Designing a minibinder against the YEATS domain of YEATS4

The target is the YEATS domain of human YEATS domain-containing protein 4. Its surface mixes aromatic rings with charged side chains and exposed loop backbone, so a binder has to cover greasy patches while compensating any polar group it strips of water. The binder here is a helical miniprotein of 89 residues. Every structure and outcome below is computed, and nothing has been measured.

Target sequence: RVKGVTIVKPIVYGNVARYFGKKREEDGHTHQWTVYVKPYRNEDMSAYVKKIQFKLHESYGNPLRVVTKPPYEITETGWGEFEIIIKIFFIDPNERPVTLYHLLKLFQSDTNAMLGKKTVVSEFYDEMIFQDPTAMMQQLLTTS

Starting binder: QSVEERSREREEELREIAEALDRYDLTKDELMDHAMVLDDMLDELHALAEATTDERERAMYLADIQSAAAVLGRVQDRIREKVREEGPN

Backbone model:
Amino acid sequence: RVKGVTIVKPIVYGNVARYFGKKREEDGHTHQWTVYVKPYRNEDMSAYVKKIQFKLHESYGNPLRVVTKPPYEITETGWGEFEIIIKIFFIDPNERPVTLYHLLKLFQSDTNAMLGKKTVVSEFYDEMIFQDPTAMMQQLLTTS
Amino acid sequence: QSVEERSREREEELREIAEALDRYDLTKDELMDHAMVLDDMLDELHALAEATTDERERAMYLADIQSAAAVLGRVQDRIREKVREEGPN
Repeated sequence: RVKGVTIVKPIVYGNVARYFGKKREEDGHTHQWTVYVKPYRNEDMSAYVKKIQFKLHESYGNPLRVVTKPPYEITETGWGEFEIIIKIFFIDPNERPVTLYHLLKLFQSDTNAMLGKKTVVSEFYDEMIFQDPTAMMQQLLTTS
Repeated sequence: QSVEERSREREEELREIAEALDRYDLTKDELMDHAMVLDDMLDELHALAEATTDERERAMYLADIQSAAAVLGRVQDRIREKVREEGPN
């Protein structure tokens, strides 16, 4: 481990959602949505990220979704809002995974509905902090 | 049909939905049907507000938008409660 080194990787995560304009008859679904993690700045996260897991509500088939290459996102349909657990695994197994909790947003605020906005965006800034990384991990983090 | 008659019809529909929310334990399907009606109403109102050149008519449409958005928010809150009971899918 390279002691005294702190490397910070800014990210954004969240979801976008859009109402179909109708209720789908076959399953009652009303919205399409995409949950995602992306770098805050233009970079290749796959240089240091092994995979990202998106754990959906248990009612979804195969609710533990795994994405190994960018873009790190899952697109689905539904009618209700629920918590998605996002877990980021790193190429260096000595780095603990990062866990994010995201409440999927489908419905506009009253203000946005009054403005006629159709797309819901719920997006947050966060930072992944790598304290005393291995020399290999430091190289991966600084050259991405 | 006049702008005022259409506005009164919208007000009555909003009142009926609000009353149903107050009086009944609406099902998920009933709540979603109400949300669809309200979203269609908002789409129509936005189109009407954008198209009209009459300031009085636009003010009426904007007031109707505000009322419809408020009732939609109530329906959506009830839908969020149903998700906790039945799941989101």

The first variant is M36Q+D39N, both in helix 2. The starting design has no reliable docked position, so the old residues have no contacts to describe. M36Q+D39N likely makes it a far tighter binder. A defined complex appears, with binder Q36 against target K22 and binder N39 against target Y19. Neutral amides may suit this partly polar surface better than a greasy methionine and a charged aspartate, though their contributions can't be separated. Both edits are kept.

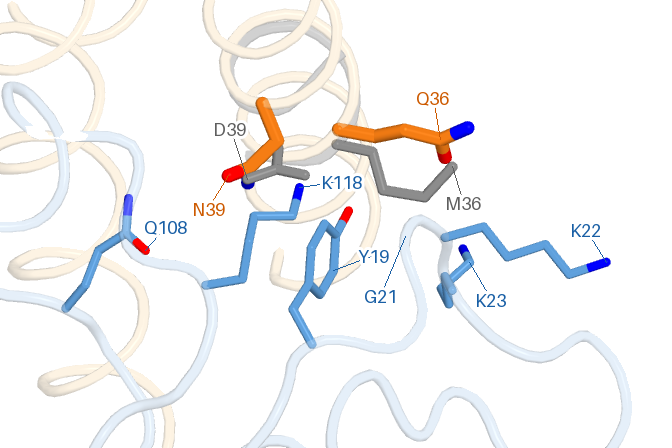
M36Q+D39N near target Y19, K22 and K23, with old side chains in gray, new ones in orange and target residues in blue. The close-ups each come from a single predicted structure, whose polar contacts are dashed; only those that persist from model to model count as bonds in the text.

Next is D29Y+Q66M+A69V+Q76I. Binder D29, in helix 2, forms a salt bridge with target K23. In helix 3, Q66 rests on target M114, A69 grazes target D110, A113 and M114, and Q76 lies against target F107. After these edits the predicted affinity is far lower, and the binder no longer docks convincingly. Losing the salt bridge or crowding position 69 could be responsible. The variant is dropped.

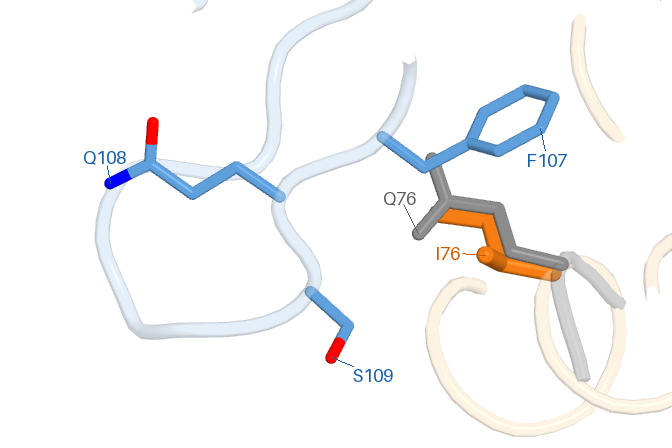
Q76I beside target F107, Q108 and S109.

N39V+Q76S+P88H changes the binder's contacts with target Y19 and F107, along with its C-terminal tail. There P88 nestles against target H57, G80 and F82 and makes backbone hydrogen bonds with target W79 and G80. The binder is now expected to bind much less readily. No dependable complex remains, and with three contact points altered at once, the cause is unclear. None of the edits is kept.

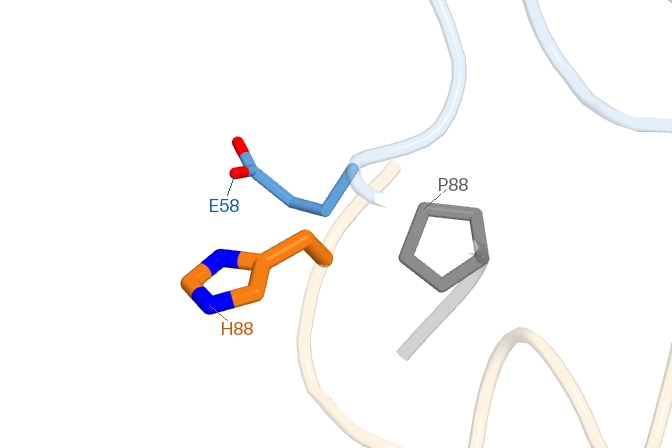
P88H with target E58, the old binder laid onto the new pose.

In M32W+A35Y+I65L, the old M32 of helix 2 touches target K23, T30 and W79, while nearby A35 only just reaches target Y19. I65, in helix 3, sits on target M114. These edits likely give a far tighter binder than the best design so far. Binder W32 now spans target T30, H31, W79 and F107, and binder Y35 meets target Y19 and F107, whereas L65 only brushes target M114. The two larger rings plausibly fill space against the target's aromatics, although neither is tested alone. All three edits carry forward.

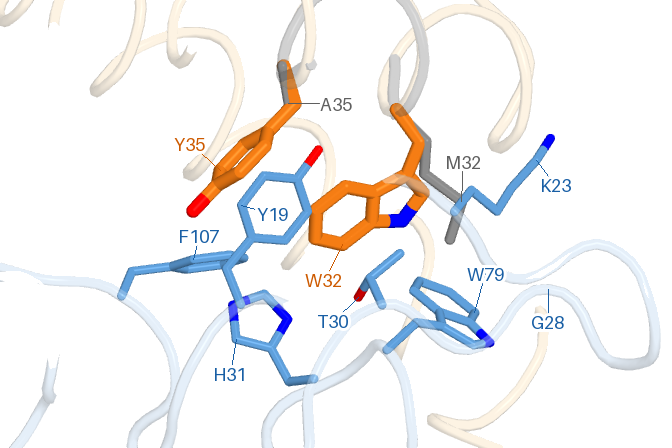
M32W+A35Y among target Y19, T30, H31, W79 and F107.

T27S+H46N+A49Y+Q66V alters two binder residues without lasting contacts, T27 in a loop and A49 in helix 2. Binder H46 lies along target M114, L115 and G116, hydrogen bonding to the target backbone at A113, M114 and G116, and binder Q66 touches target M114. Afterward, the modelled affinity is about the same. N46 only skims that stretch and S27 and Y49 find no partner, but binder L65, V66 and A69 all lean on target M114. Added nonpolar contact may offset the lost hydrogen bonds. The best design so far stands.

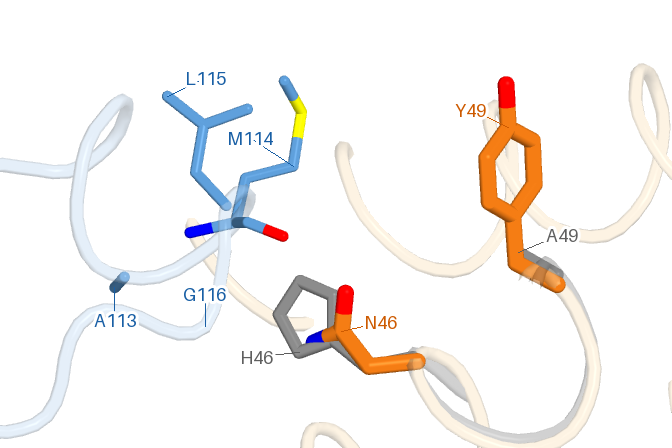
H46N+A49Y with target A113, M114, L115 and G116.

K28L+W32L+P88H replaces a helix 2 lysine lying on target W79, the tryptophan spanning the aromatic patch, and the tail proline. The binder is predicted to bind about as before. L28 still touches target W79, L32 meets target K23, G28 and W79, and H88 has no steady contact, while binder N89 loses its hydrogen bonds. In possible compensation, binder D33 pairs with target K23 and binder Y35 hydrogen bonds to target H31. The proline is therefore replaceable in at least one setting, but the variant isn't adopted.

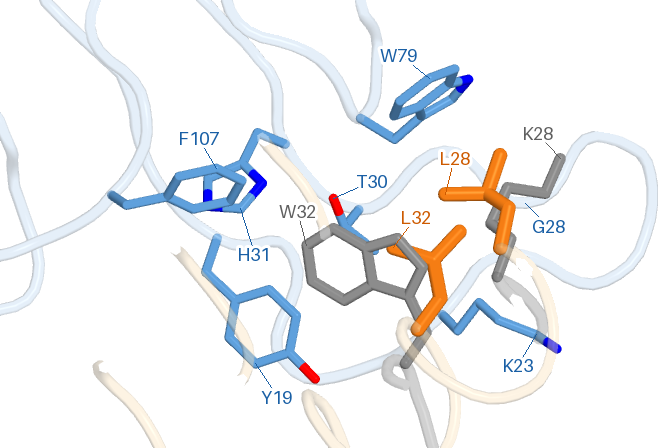
K28L+W32L near target K23, G28, H31 and W79.

H34Y+R74A changes one residue each in helices 2 and 3, neither in steady contact with the target. It likely leaves the binder neither tighter nor looser. The new side chains also stay clear of the target, which probably explains the indifference. Neither is retained.

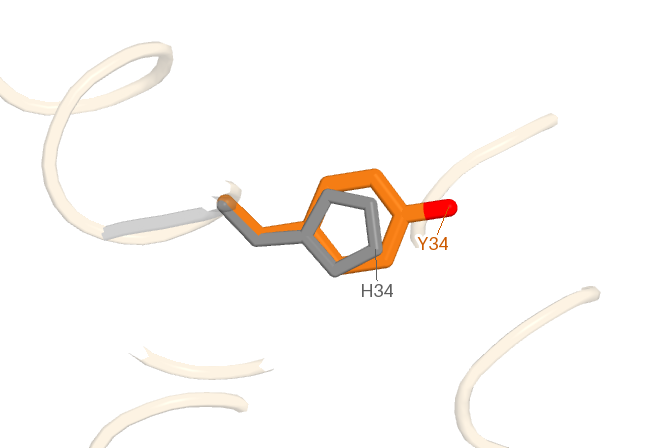
H34Y, with no target residue close enough to draw.

G87I+P88I edits the tail, where G87 lightly touches target H57 and W79 and P88 pairs with the target backbone. After this change, the computed affinity is much lower. The binder has no credible placement, perhaps because two bulky, beta-branched residues can't adopt the shape that glycine and proline allow. The old tail stays.

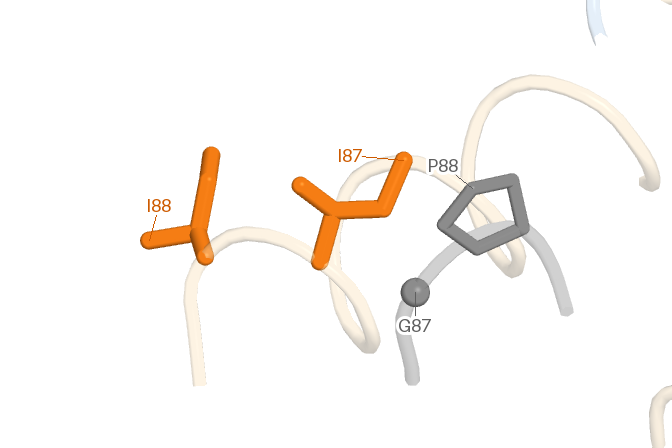
G87I+P88I, the old binder laid onto the new pose, with no target residue near enough to draw.

H46N+A49Y+Q66V+E86L revisits binder H46 and Q66, both on target M114, and the noncontacting A49. It adds an edit at E86, which ends helix 3 and scarcely reaches target W79. The binder is now predicted to bind slightly more readily. L86 settles on target W79, N46 hydrogen bonds to the backbone of target M114, V66 touches that same methionine, and Y49 remains free. Leucine should suit an indole ring better than glutamate does, but the earlier related variant also carried T27S, so E86L isn't strictly isolated. All four edits are kept.

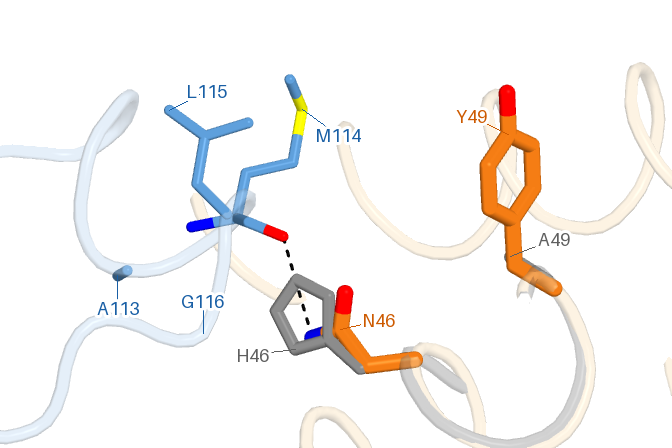
H46N+A49Y alongside the target stretch from A113 to G116.

D29Q+N39F+G73R+P88V alters the salt bridge to target K23, the contact with target Y19, a helix 3 glycine grazing target D110, and the tail proline. It likely makes a far looser binder than the best design so far. No trustworthy complex is left to inspect. Lost charge pairing, added bulk and a reshaped tail are all possible causes, and the variant is discarded.

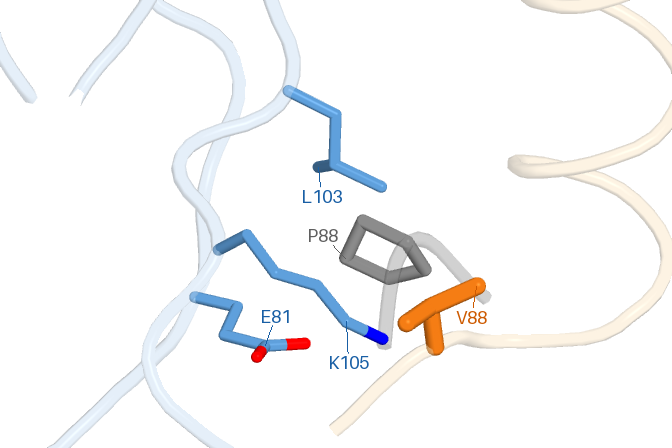
P88V with target E81, L103 and K105, the old binder laid onto the new pose.

Q36D+N39D+G73L+N89P changes the residues facing target K22, Y19 and D110, plus the terminal N89. That asparagine touches target S59 and Y60 and hydrogen bonds to target H29 and the S59 backbone. After these edits, the expected affinity is far lower. Yet D36 hydrogen bonds to target Y19, D39 pairs with target K118, and L73 rests on target D110. P89 trades the asparagine's hydrogen bonds for a backbone one to target W79, and binder N46 loses its bond to target M114. The contacts don't readily explain so large a drop, though dehydrating two carboxylates may be costly. Nothing carries forward.

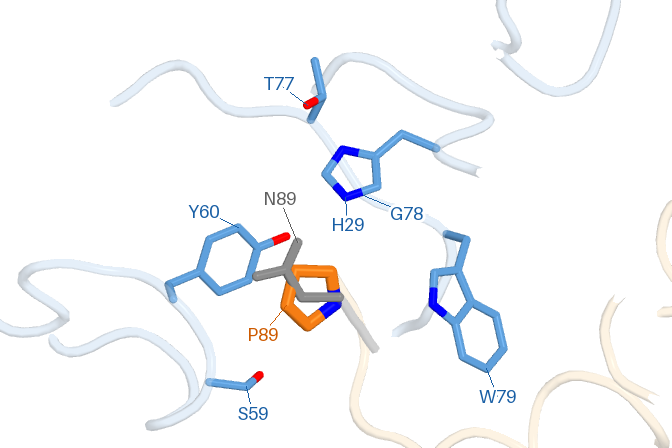
N89P near target H29, S59, Y60 and W79.

N39M+N89Q lengthens two binder asparagines, one on target Y19 and one bonded to target H29 and S59. The binder is now modelled as binding less readily. M39 still touches target Y19 and Q89 keeps both hydrogen bonds, so the contacts offer no clear reason. Both asparagines stay.

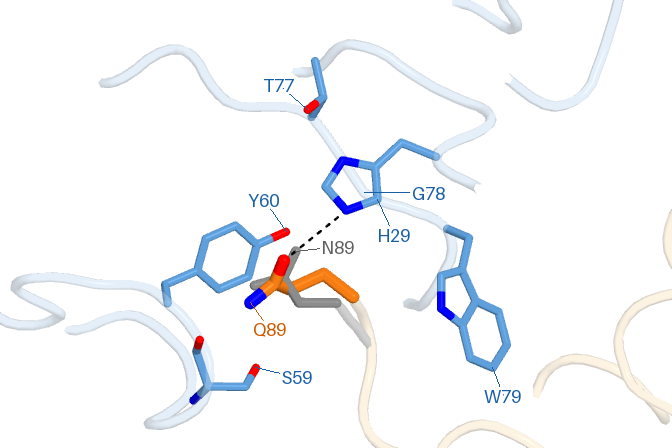
N89Q beside target H29, S59 and Y60.

N46L+Q76I+L86F replaces the binder residues that meet the target's M114 backbone, F107 and W79, respectively. The result is likely neither tighter nor looser than the best design so far. L46 gives up the hydrogen bond, I76 and F86 keep their aromatic partners, and the backbone of binder G87 gains a bond to target W79. Small gains and losses seem to cancel, and the edits are set aside.

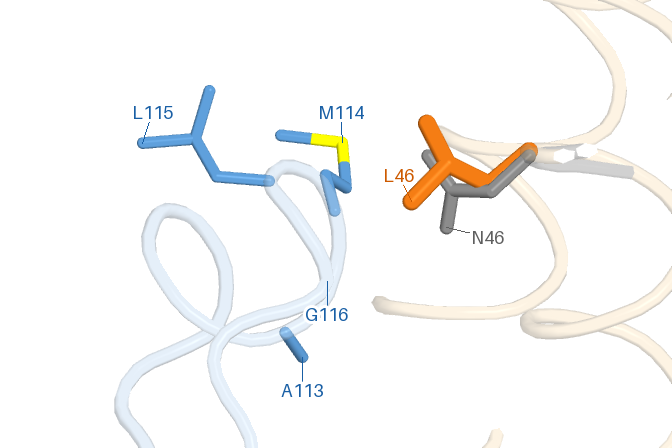
N46L with target A113, M114, L115 and G116.

W32H+Q76R+P88Q+N89T changes the tryptophan on the aromatic patch, the glutamine on target F107, and both hydrogen-bonded tail residues. After these edits, the predicted affinity is far lower. The binder finds no well-defined position, possibly because the helical face and the tail are disturbed together. This variant is dropped.

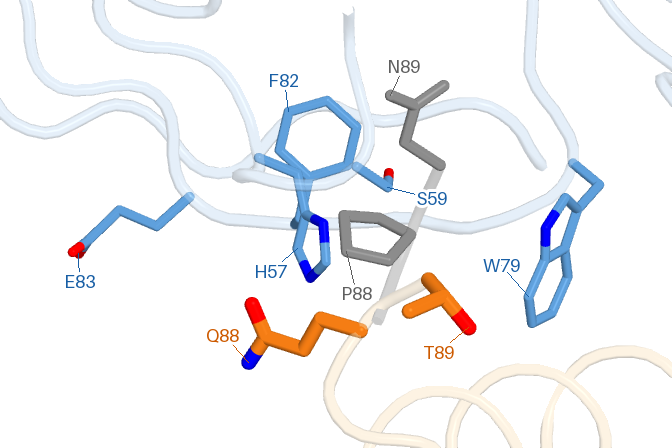
P88Q+N89T with target H57, S59, W79 and F82, the old binder laid onto the new pose.

The best design overall carries M32W+A35Y+M36Q+D39N+H46N+A49Y+I65L+Q66V+E86L. It has a confidently modelled interface and is predicted to bind far better than the start.

Final binder: QSVEERSREREEELREIAEALDRYDLTKDELWDHYQVLNDMLDELNALYEATTDERERAMYLADLVSAAAVLGRVQDRIREKVRELGPN

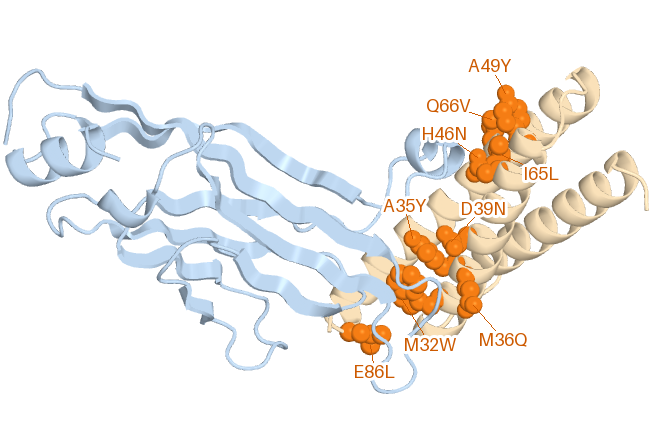
The whole final complex, with the target pale blue, the binder pale orange and side chains that differ from the start as orange spheres.

The predictions favor a binder that covers the target's Y19, W79 and F107. Large rings at binder positions 32 and 35 do this, supported by the aliphatic I79, V83 and L86, while binder L42, L65 and V66 cover target A113 and M114. Neutral amides are favored at binder positions 36 and 39. Around them, binder D29, D43 and R80 supply opposite charges for target K23, K118 and E81. The binder's G87, P88 and N89 form a tail that hydrogen bonds to the target's loops.

The predictions argue against replacing binder D29, N39 or N89, or enlarging G73. Every variant doing so fares worse, though always with other edits present. Replacing P88 is also risky, with one tolerated exception. Binder positions 34, 46, 49 and 74 are more forgiving, and simply making existing contacts greasier brings no dependable gain in predicted affinity.